A binder at this site on ferrous iron transport protein A from Actinomycetes faced a mixed chemical problem: a helix with exposed aliphatic side chains lay alongside loops bearing tryptophans and aspartates. Covering such a surface means shielding greasy groups from water without stranding polar ones.

The target sequence: MIPGPAPVPDAASAREREAVERILGRPLSQSWPAGALAPGSRVVVLRDPAWDGPWKIEFQGTIDAMGAPEPVQHPHAHPGELTYWVTFDAPQRDSDGCGPYRKAQIWGRYLRSEPDPEVGA

The starting nanobody: EVQLVESGGGLVQPGGSLTLSCAASGSSFGFSRMAWYRQAPGKKRELVAGIYLDGTTNYADSVKGRFTISRDNAKNSVYLQMNSLRAEDTAVYYCAVFKYYSPVISHWGQGTLVTVSS

Computed backbone of the complex, before any changes:
Amino acid sequence: MIPGPAPVPDAASAREREAVERILGRPLSQSWPAGALAPGSRVVVLRDPAWDGPWKIEFQGTIDAMGAPEPVQHPHAHPGELTYWVTFDAPQRDSDGCGPYRKAQIWGRYLRSEPDPEVGA
Amino acid sequence: EVQLVESGGGLVQPGGSLTLSCAASGSSFGFSRMAWYRQAPGKKRELVAGIYLDGTTNYADSVKGRFTISRDNAKNSVYLQMNSLRAEDTAVYYCAVFKYYSPVISHWGQGTLVTVSS
């Protein structure tokens, strides 16, 4: 009863988080705000047609636990607006052609949660 | 194409001051964070200071109180005012820019040398 390929989730996630923290020069938050989308939640990344943002299509992803959501540091953000780490189902290039990105920070207003599959009814 | 033009490096005595400048261009939606990094001989490149589009800053502990980062959003330019310079501040200083949806540095400058020597 050996499970399929053993995941290497904790070590790989810890290395990824440490690399990002070194680049940013600060720790990523691990304190999950009340009411925020939970890690592992399925989401759709939405476009904002009024603001020509970085993504030109909608696509799916999963809320990533590498860091908890943090306030958006951008003049167009609403007070208290959160940005989330999201792992993409497929790599995405931005509107400048950079990438591909497999994970990025996405503002909460551009995330629509997908219902979890029914668990035992 | 993103381009970064750095300037302001040079030779200065301990206790002196320098201002580094970096002008960035070539992004459709600008840069959320701009930062200065440095690399001294025999050491890894390290963050010195970063500044977000909303003016939020962070500094390496070794430079707090001595260095000030600022930006001019209209010019997409970032500046590093370095005061009370010490020999250990000797390094090549690099400008770096970030997009607001990625923790990965989008582009690096070519670097400008700061030498602090008696």

Every structure and binding effect below was computed, and none was measured. Numbering runs sequentially along each chain, without an antibody scheme. Each mutant was made from the incumbent, the best design up to that point.

The first mutant changed binder tyrosine 100 to phenylalanine in CDR3, where the tyrosine had rested against target Trp51, Pro54 and Trp107. Here's what the substitution did: it lowered predicted affinity. The mutant could not be placed reliably on the target. The hydroxyl may have mattered, although it had shown no hydrogen bond to the target that would explain why.

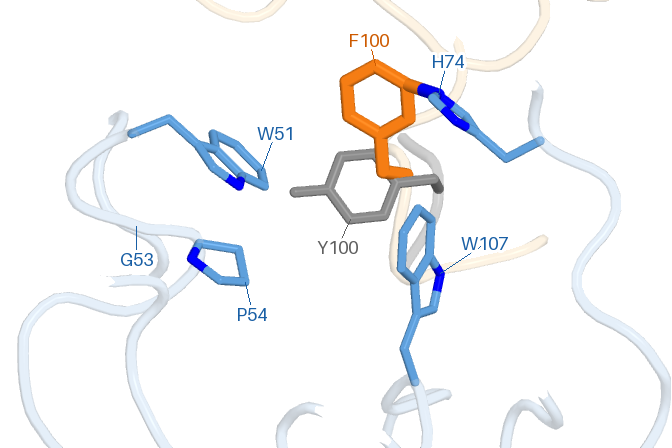
Tyrosine 100 to phenylalanine near target Trp51, Pro54 and Trp107, with the old side chain gray, the new one orange and target residues blue. Dashes in these pictures mark polar contacts in a single prediction; a bond that most other predictions lack is treated as absent in the text.

In CDR2, tyrosine 52 to glutamate replaced a ring that lay against target Gln73. In the model this appeared neutral, and the starting design stayed. Glu52 only grazed target Arg26 and Gln73, which suggested that the ring's contact had been worth little in this background.

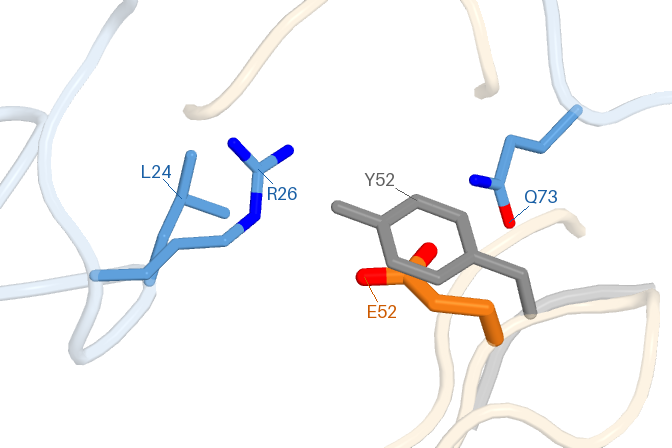
Tyrosine 52 to glutamate, with target Leu24, Arg26 and Gln73.

Arginine 33 to tryptophan altered a CDR1 residue that had touched target Leu24 and hydrogen-bonded to its backbone. The predicted effect was favorable, and this mutant became the incumbent. Trp33 kept the Leu24 contact without the bond, while binder Ser27 lost its hydrogen bond to target Asp96 and binder Phe29 lost contact with that aspartate. A broad indole probably suited the aliphatic patch better than a charged group did.

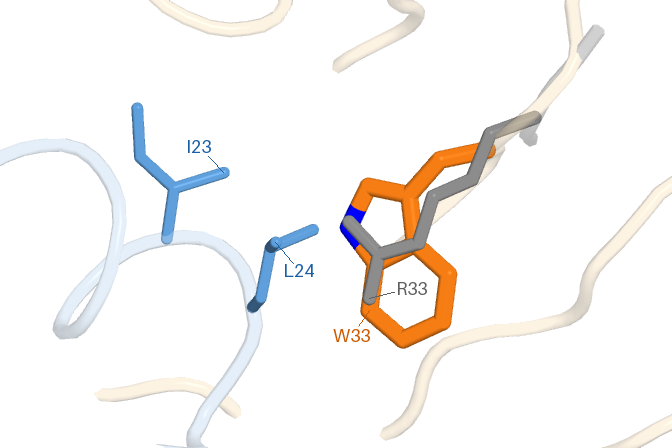
Arginine 33 to tryptophan, with target Ile23 and Leu24.

Lysine 99 to tyrosine removed the CDR3 charge that had formed salt bridges with target Asp94 and Asp96. What this did to predicted affinity was lower it. Tyr99 hydrogen-bonded to Asp96, and binder Pro103 gained contact with target Tyr101, but a neutral hydroxyl was probably a poor replacement for a cation beside neighboring carboxylates.

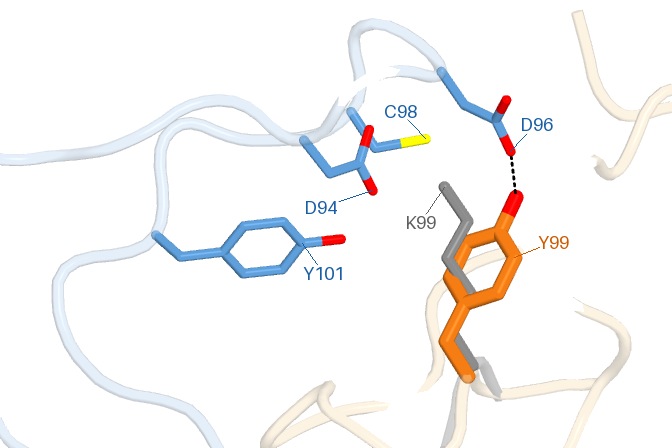
Lysine 99 to tyrosine, with target Asp94, Asp96 and Tyr101.

Serine 28 to arginine changed a CDR1 residue that had hydrogen-bonded to target Asp96 through both backbone and side chain. By the calculation, it appeared to compromise binding. Arg28 lay against target Trp51, as did binder Phe29, and the bonds from position 28 to Asp96 were gone. The serine's close fit apparently counted for more than an added positive charge.

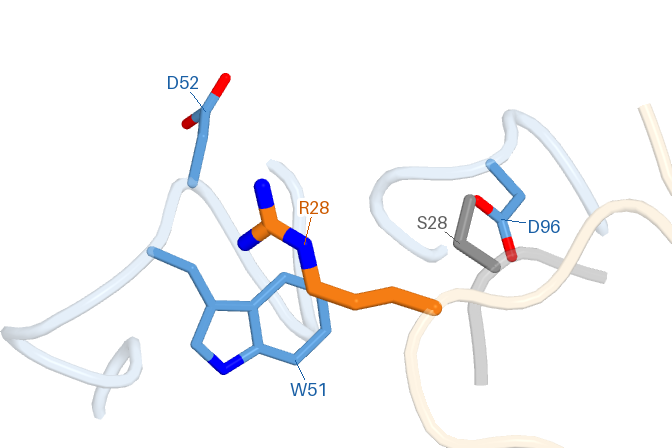
Serine 28 to arginine, with target Trp51, Asp52 and Asp96.

Phenylalanine 29 to aspartate came together with tryptophan 33 to isoleucine. These CDR1 rings had covered target Gly53 and Pro54, and target Leu24, respectively. The computed effect was strongly unfavorable, and no dependable binding geometry emerged. Loss of aromatic surface was a plausible cause, but this pair could not apportion the blame.

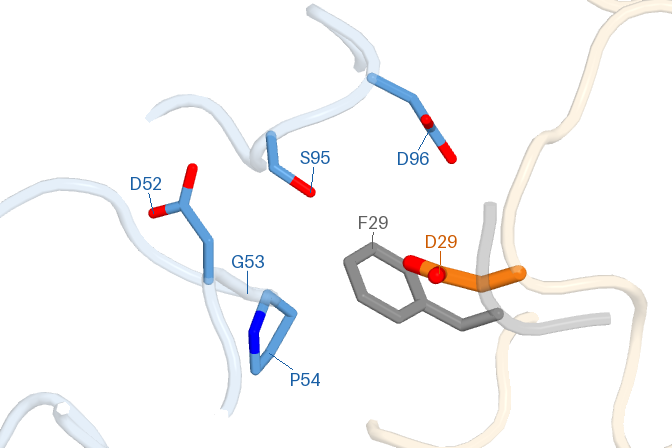
Phenylalanine 29 to aspartate, with target Asp52, Gly53, Pro54 and Asp96.

Phenylalanine 29 to tyrosine added a hydroxyl to the same ring over target Gly53 and Pro54. Here's what that did: it raised predicted affinity, and Tyr29 joined Trp33 in the incumbent. The ring kept its contacts and gained hydrogen bonds to target Ser95 and the Gly53 backbone, while binder Trp33 gained one to the backbone of target Ile23. The benefit probably came from satisfying polar groups at no cost in packing.

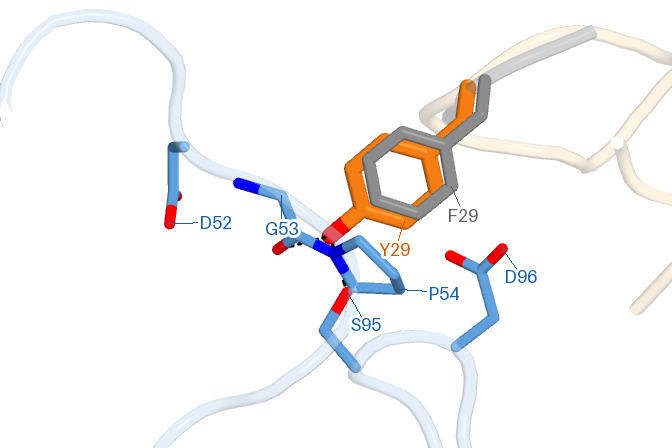
Phenylalanine 29 to tyrosine, with target Gly53, Pro54 and Ser95.

Serine 27 to glycine trimmed a CDR1 residue that by then only brushed target Asp96. In the model it appeared to compromise binding severely. Gly27 made no lasting target contact, and binder Trp33 lost its bond to target Ile23. The contacts hardly explained so large a drop, though glycine may have loosened the loop.

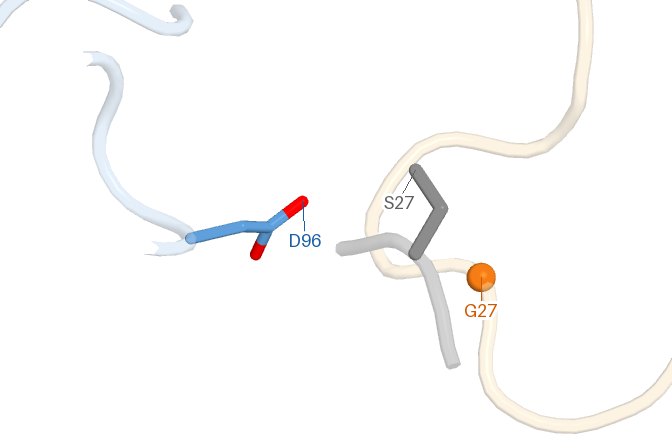
Serine 27 to glycine, with target Asp96.

Tyrosine 29 to arginine was paired with tyrosine 52 to glycine. Tyr29 had engaged target Gly53, Pro54 and Ser95, while Tyr52 had leaned on target Gln73 and, in this incumbent, hydrogen-bonded to target Arg26. The predicted effect was unfavorable. Arg29 bonded to Ser95 and the backbones of target Asp52 and Gly53, and formed a salt bridge with Asp52. However, Gly52 held no stable contact, binder Ser28 lost its backbone bond to target Asp96, and binder Trp33 let go of target Ile23 and Leu24. The new polar interactions apparently failed to cover those losses.

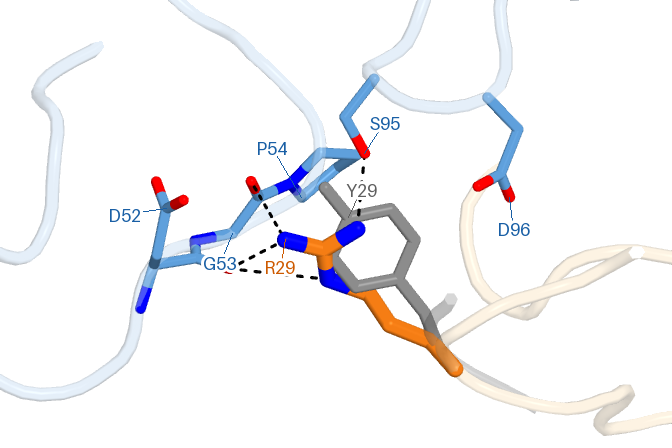
Tyrosine 29 to arginine, with target Asp52, Gly53 and Ser95.

Leucine 53 to arginine and aspartate 54 to glutamate changed adjacent CDR2 residues, the first lying against target His74 and Pro75 and the second against target Gln73. What they did together was sharply lower predicted affinity. The model settled on no trustworthy complex, so a poor fit of the longer, charged side chains remained only a guess.

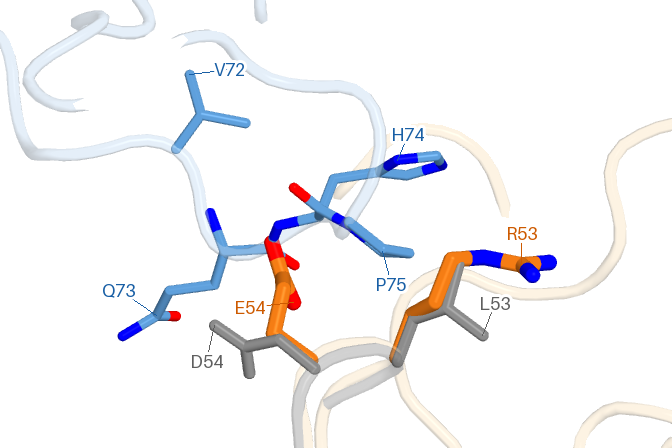
Leucine 53 to arginine and aspartate 54 to glutamate, overlaid on the earlier design's pose, with target Gln73, His74 and Pro75.

Serine 28 to glycine removed the side chain from a residue whose hydroxyl and backbone had both held target Asp96. By the calculation, it appeared to weaken binding. Gly28 scarcely reached Asp96, and the bond from binder Trp33 to target Ile23 disappeared. With both a larger and a smaller replacement faring worse, serine's particular hydrogen bonding seemed to be what mattered.

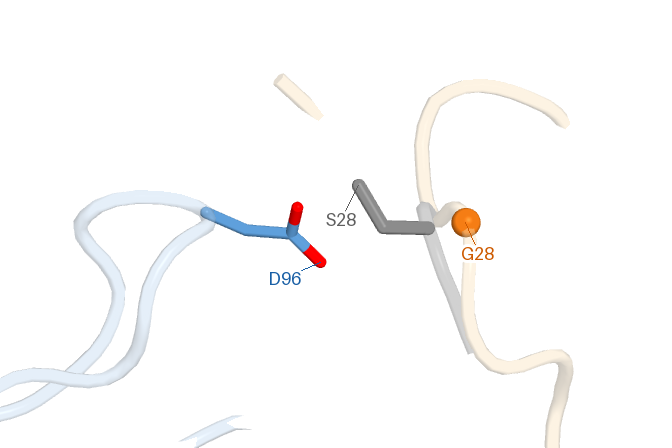
Serine 28 to glycine, with target Asp96.

Tryptophan 33 to leucine and tyrosine 52 to aspartate replaced the ring on target Ile23 and Leu24 and the ring on target Arg26 and Gln73. The computed effect was strongly unfavorable. The binder shifted, with Leu33 against Ile23 and Leu24 and its new Asp52 against Leu24. Binder Tyr29 traded target Gly53 for Trp51, and binder framework residue Tyr37 lost its bond to the Ile23 backbone. The shorter side chains may have reached the helix only by pulling other contacts out of register.

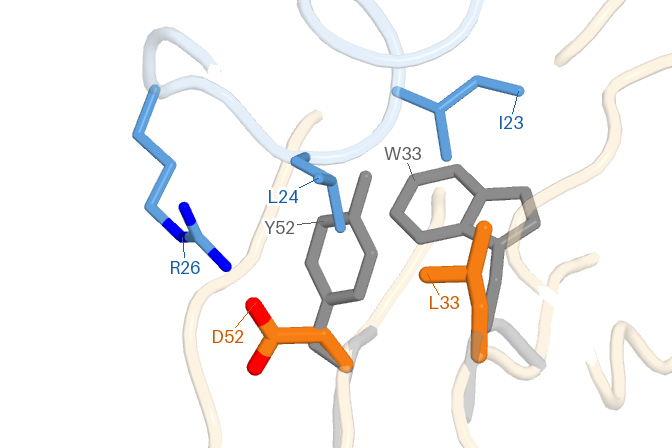
Tryptophan 33 to leucine and tyrosine 52 to aspartate, with the old binder overlaid on the new pose beside target Ile23, Leu24 and Arg26.

Isoleucine 105 to valine shortened a CDR3 side chain that rested on target Tyr101. Here's what it did: it left predicted affinity about the same, and the incumbent kept isoleucine. Val105 made the same contact, so the extra carbon seemed dispensable.

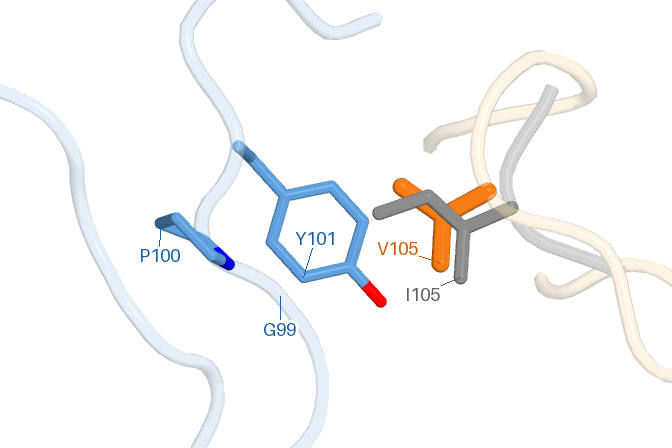
Isoleucine 105 to valine, with target Pro100 and Tyr101.

Also in CDR3, proline 103 to isoleucine came with valine 104 to leucine. The proline had contacted target Val20 and Trp85, while the valine had only skimmed Val20. In the model the pair appeared to boost binding, and both were carried forward. Ile103 touched target Val20, Ile23, Leu24, Trp85 and Gln105, and its backbone hydrogen-bonded to Gln105. Leu104 reached target Glu16, Val20, Trp85 and Lys103, although binder Tyr100 lost contact with target Pro54. Fuller coverage of the hydrophobic surface probably helped, as might the backbone NH that proline lacks, but neither substitution was tested alone.

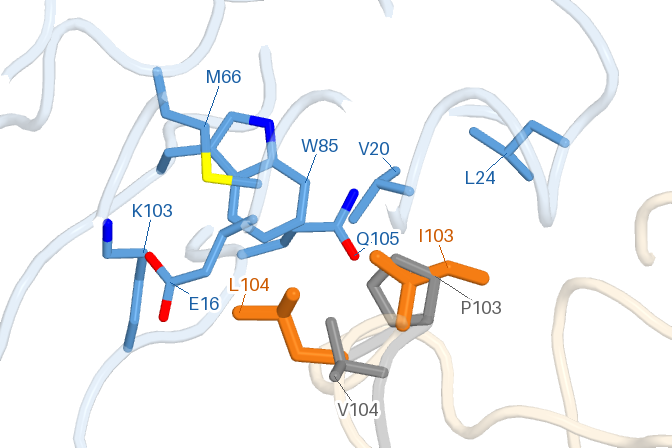
Proline 103 to isoleucine and valine 104 to leucine, with target Glu16, Val20, Leu24, Trp85 and Gln105.

Tryptophan 33 to tyrosine was combined with tyrosine 52 to glutamate, again changing the partners of target Ile23 and Leu24 and of target Arg26 and Gln73. The predicted effect was unfavorable. Tyr33 kept the bond to Ile23 and touched both helix residues, while Glu52 formed a salt bridge with Arg26 and a hydrogen bond to Gln73. Binder Tyr29 also gained a backbone bond to target His74. But binder Tyr37 lost its hold on Ile23, and binder Leu53 came off His74, which may have outweighed the attractive local chemistry.

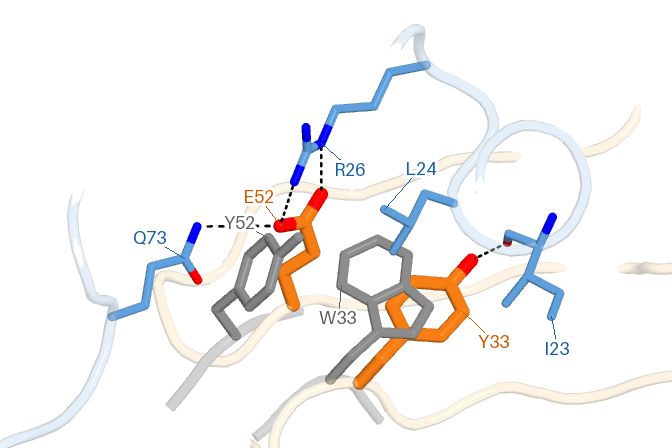
Tryptophan 33 to tyrosine and tyrosine 52 to glutamate, with target Ile23, Leu24, Arg26 and Gln73.

Tryptophan 33 to isoleucine, now on its own, removed the indole that covered target Leu24 and bonded to the Ile23 backbone. What this did to predicted affinity was lower it greatly. Ile33 made only glancing contact with Leu24. Binder Asp54 came off target Gln73 and binder Ile103 stopped nestling against target Gln105, though binder Tyr100 regained target Pro54. Hydrophobicity alone seemed insufficient here without the indole's reach and shape.

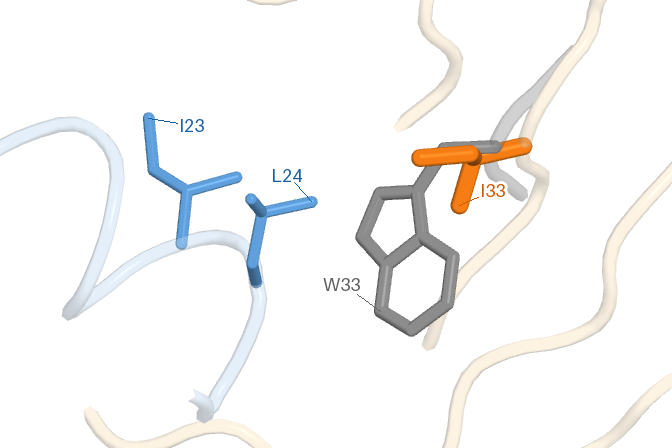
Tryptophan 33 to isoleucine, with target Ile23 and Leu24.

Binder tyrosine 101 to arginine changed a CDR3 residue seated among target Pro54, Trp55, Asp94 and Tyr101. It had also hydrogen-bonded to Asp94 and paired backbone to backbone with target Gln105. By the calculation, the substitution appeared to damage binding badly. No reliable placement was found, and a flexible cation presumably could not fill a site that suited a flat ring, even with an aspartate nearby.

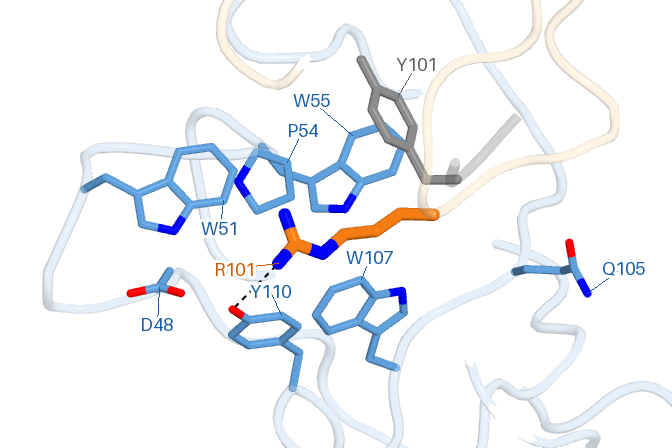
Binder tyrosine 101 to arginine, with target Trp51, Pro54, Trp55 and Gln105.

Asparagine 58 to phenylalanine replaced a CDR2 amide that had hydrogen-bonded to the backbones of target Leu24 and Gly25. The computed effect was neutral, and the incumbent stood. Phe58 merely brushed Gly25, and binder Ile103 lost its packing against target Gln105. The asparagine's bonds may have offered little advantage over bonds to water.

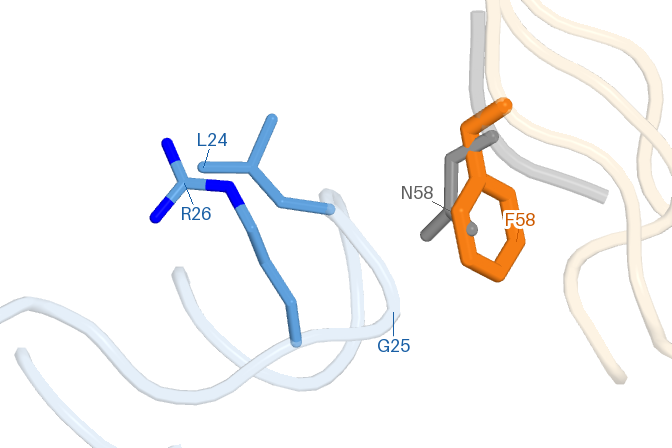
Asparagine 58 to phenylalanine, with target Leu24, Gly25 and Arg26.

Tyrosine 29 to phenylalanine and leucine 53 to serine removed the hydroxyl bonded to target Gly53 and Ser95, along with the side chain covering target His74 and Pro75. Here's what the pair did: it kept predicted affinity about level, and neither was retained. Phe29 still lay on target Gly53 and Pro54, while Ser53 only skimmed target Gln73, His74 and Pro75. Binder Tyr100 regained Pro54, and binder Ile103 lost its packing against target Gln105. Given the hydroxyl's earlier benefit, either its value depended on the background or Ser53 offset its loss, and the contacts did not settle which.

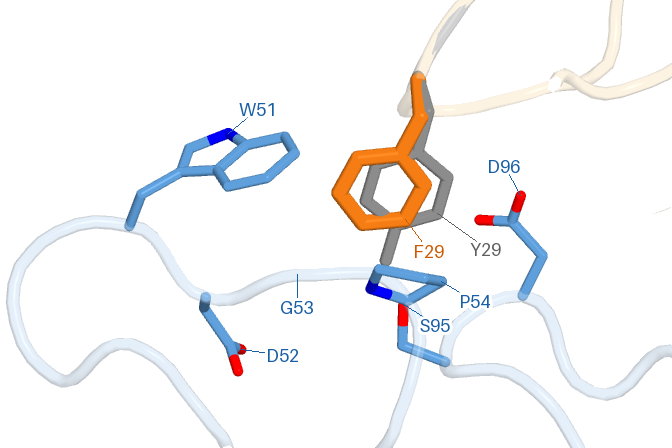
Tyrosine 29 to phenylalanine, with target Gly53, Pro54 and Ser95.

The best design overall combined arginine 33 to tryptophan, phenylalanine 29 to tyrosine, proline 103 to isoleucine and valine 104 to leucine. Its predicted binding was far better than the starting nanobody's, and its interface was modelled with confidence.

Its sequence: EVQLVESGGGLVQPGGSLTLSCAASGSSYGFSWMAWYRQAPGKKRELVAGIYLDGTTNYADSVKGRFTISRDNAKNSVYLQMNSLRAEDTAVYYCAVFKYYSILISHWGQGTLVTVSS

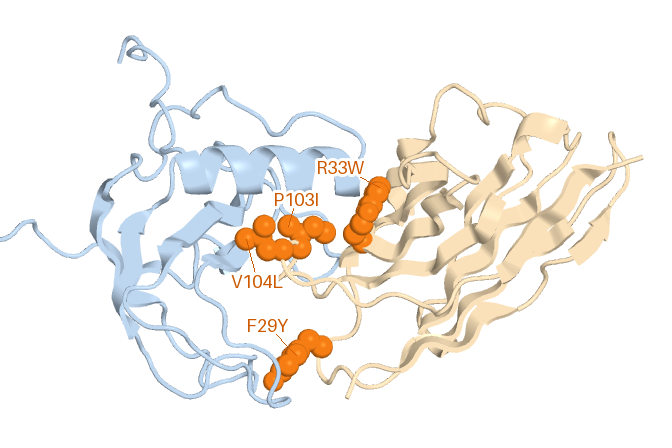
The final complex, with the target pale blue, the binder pale orange and the side chains that differ from the start shown as orange spheres.

Taken together, the predictions favored generous nonpolar coverage of the target's helix and nearby Trp85, supplied by tryptophan at binder position 33 and by isoleucine and leucine as a pair at 103 and 104. Against the target's Trp51 to Trp55 loop they favored tyrosines at binder positions 100 and 101, and an aromatic ring at 29, where tyrosine beat phenylalanine in the direct comparison. The target's Asp94 and Asp96 were best served by binder Lys99 and Ser28. Binder positions 52, 58 and 105 each tolerated the lone substitution tried there, although every double mutant involving 52 fared worse.

The predictions argued against glycine at binder position 27 or 28, smaller aliphatic residues at 33, and the arginine and glutamate pair at 53 and 54. They also argued against trading a well-seated residue for a charge simply because an opposite charge lay nearby, since the mutants that gained a salt bridge lost contacts elsewhere and were expected to bind less well.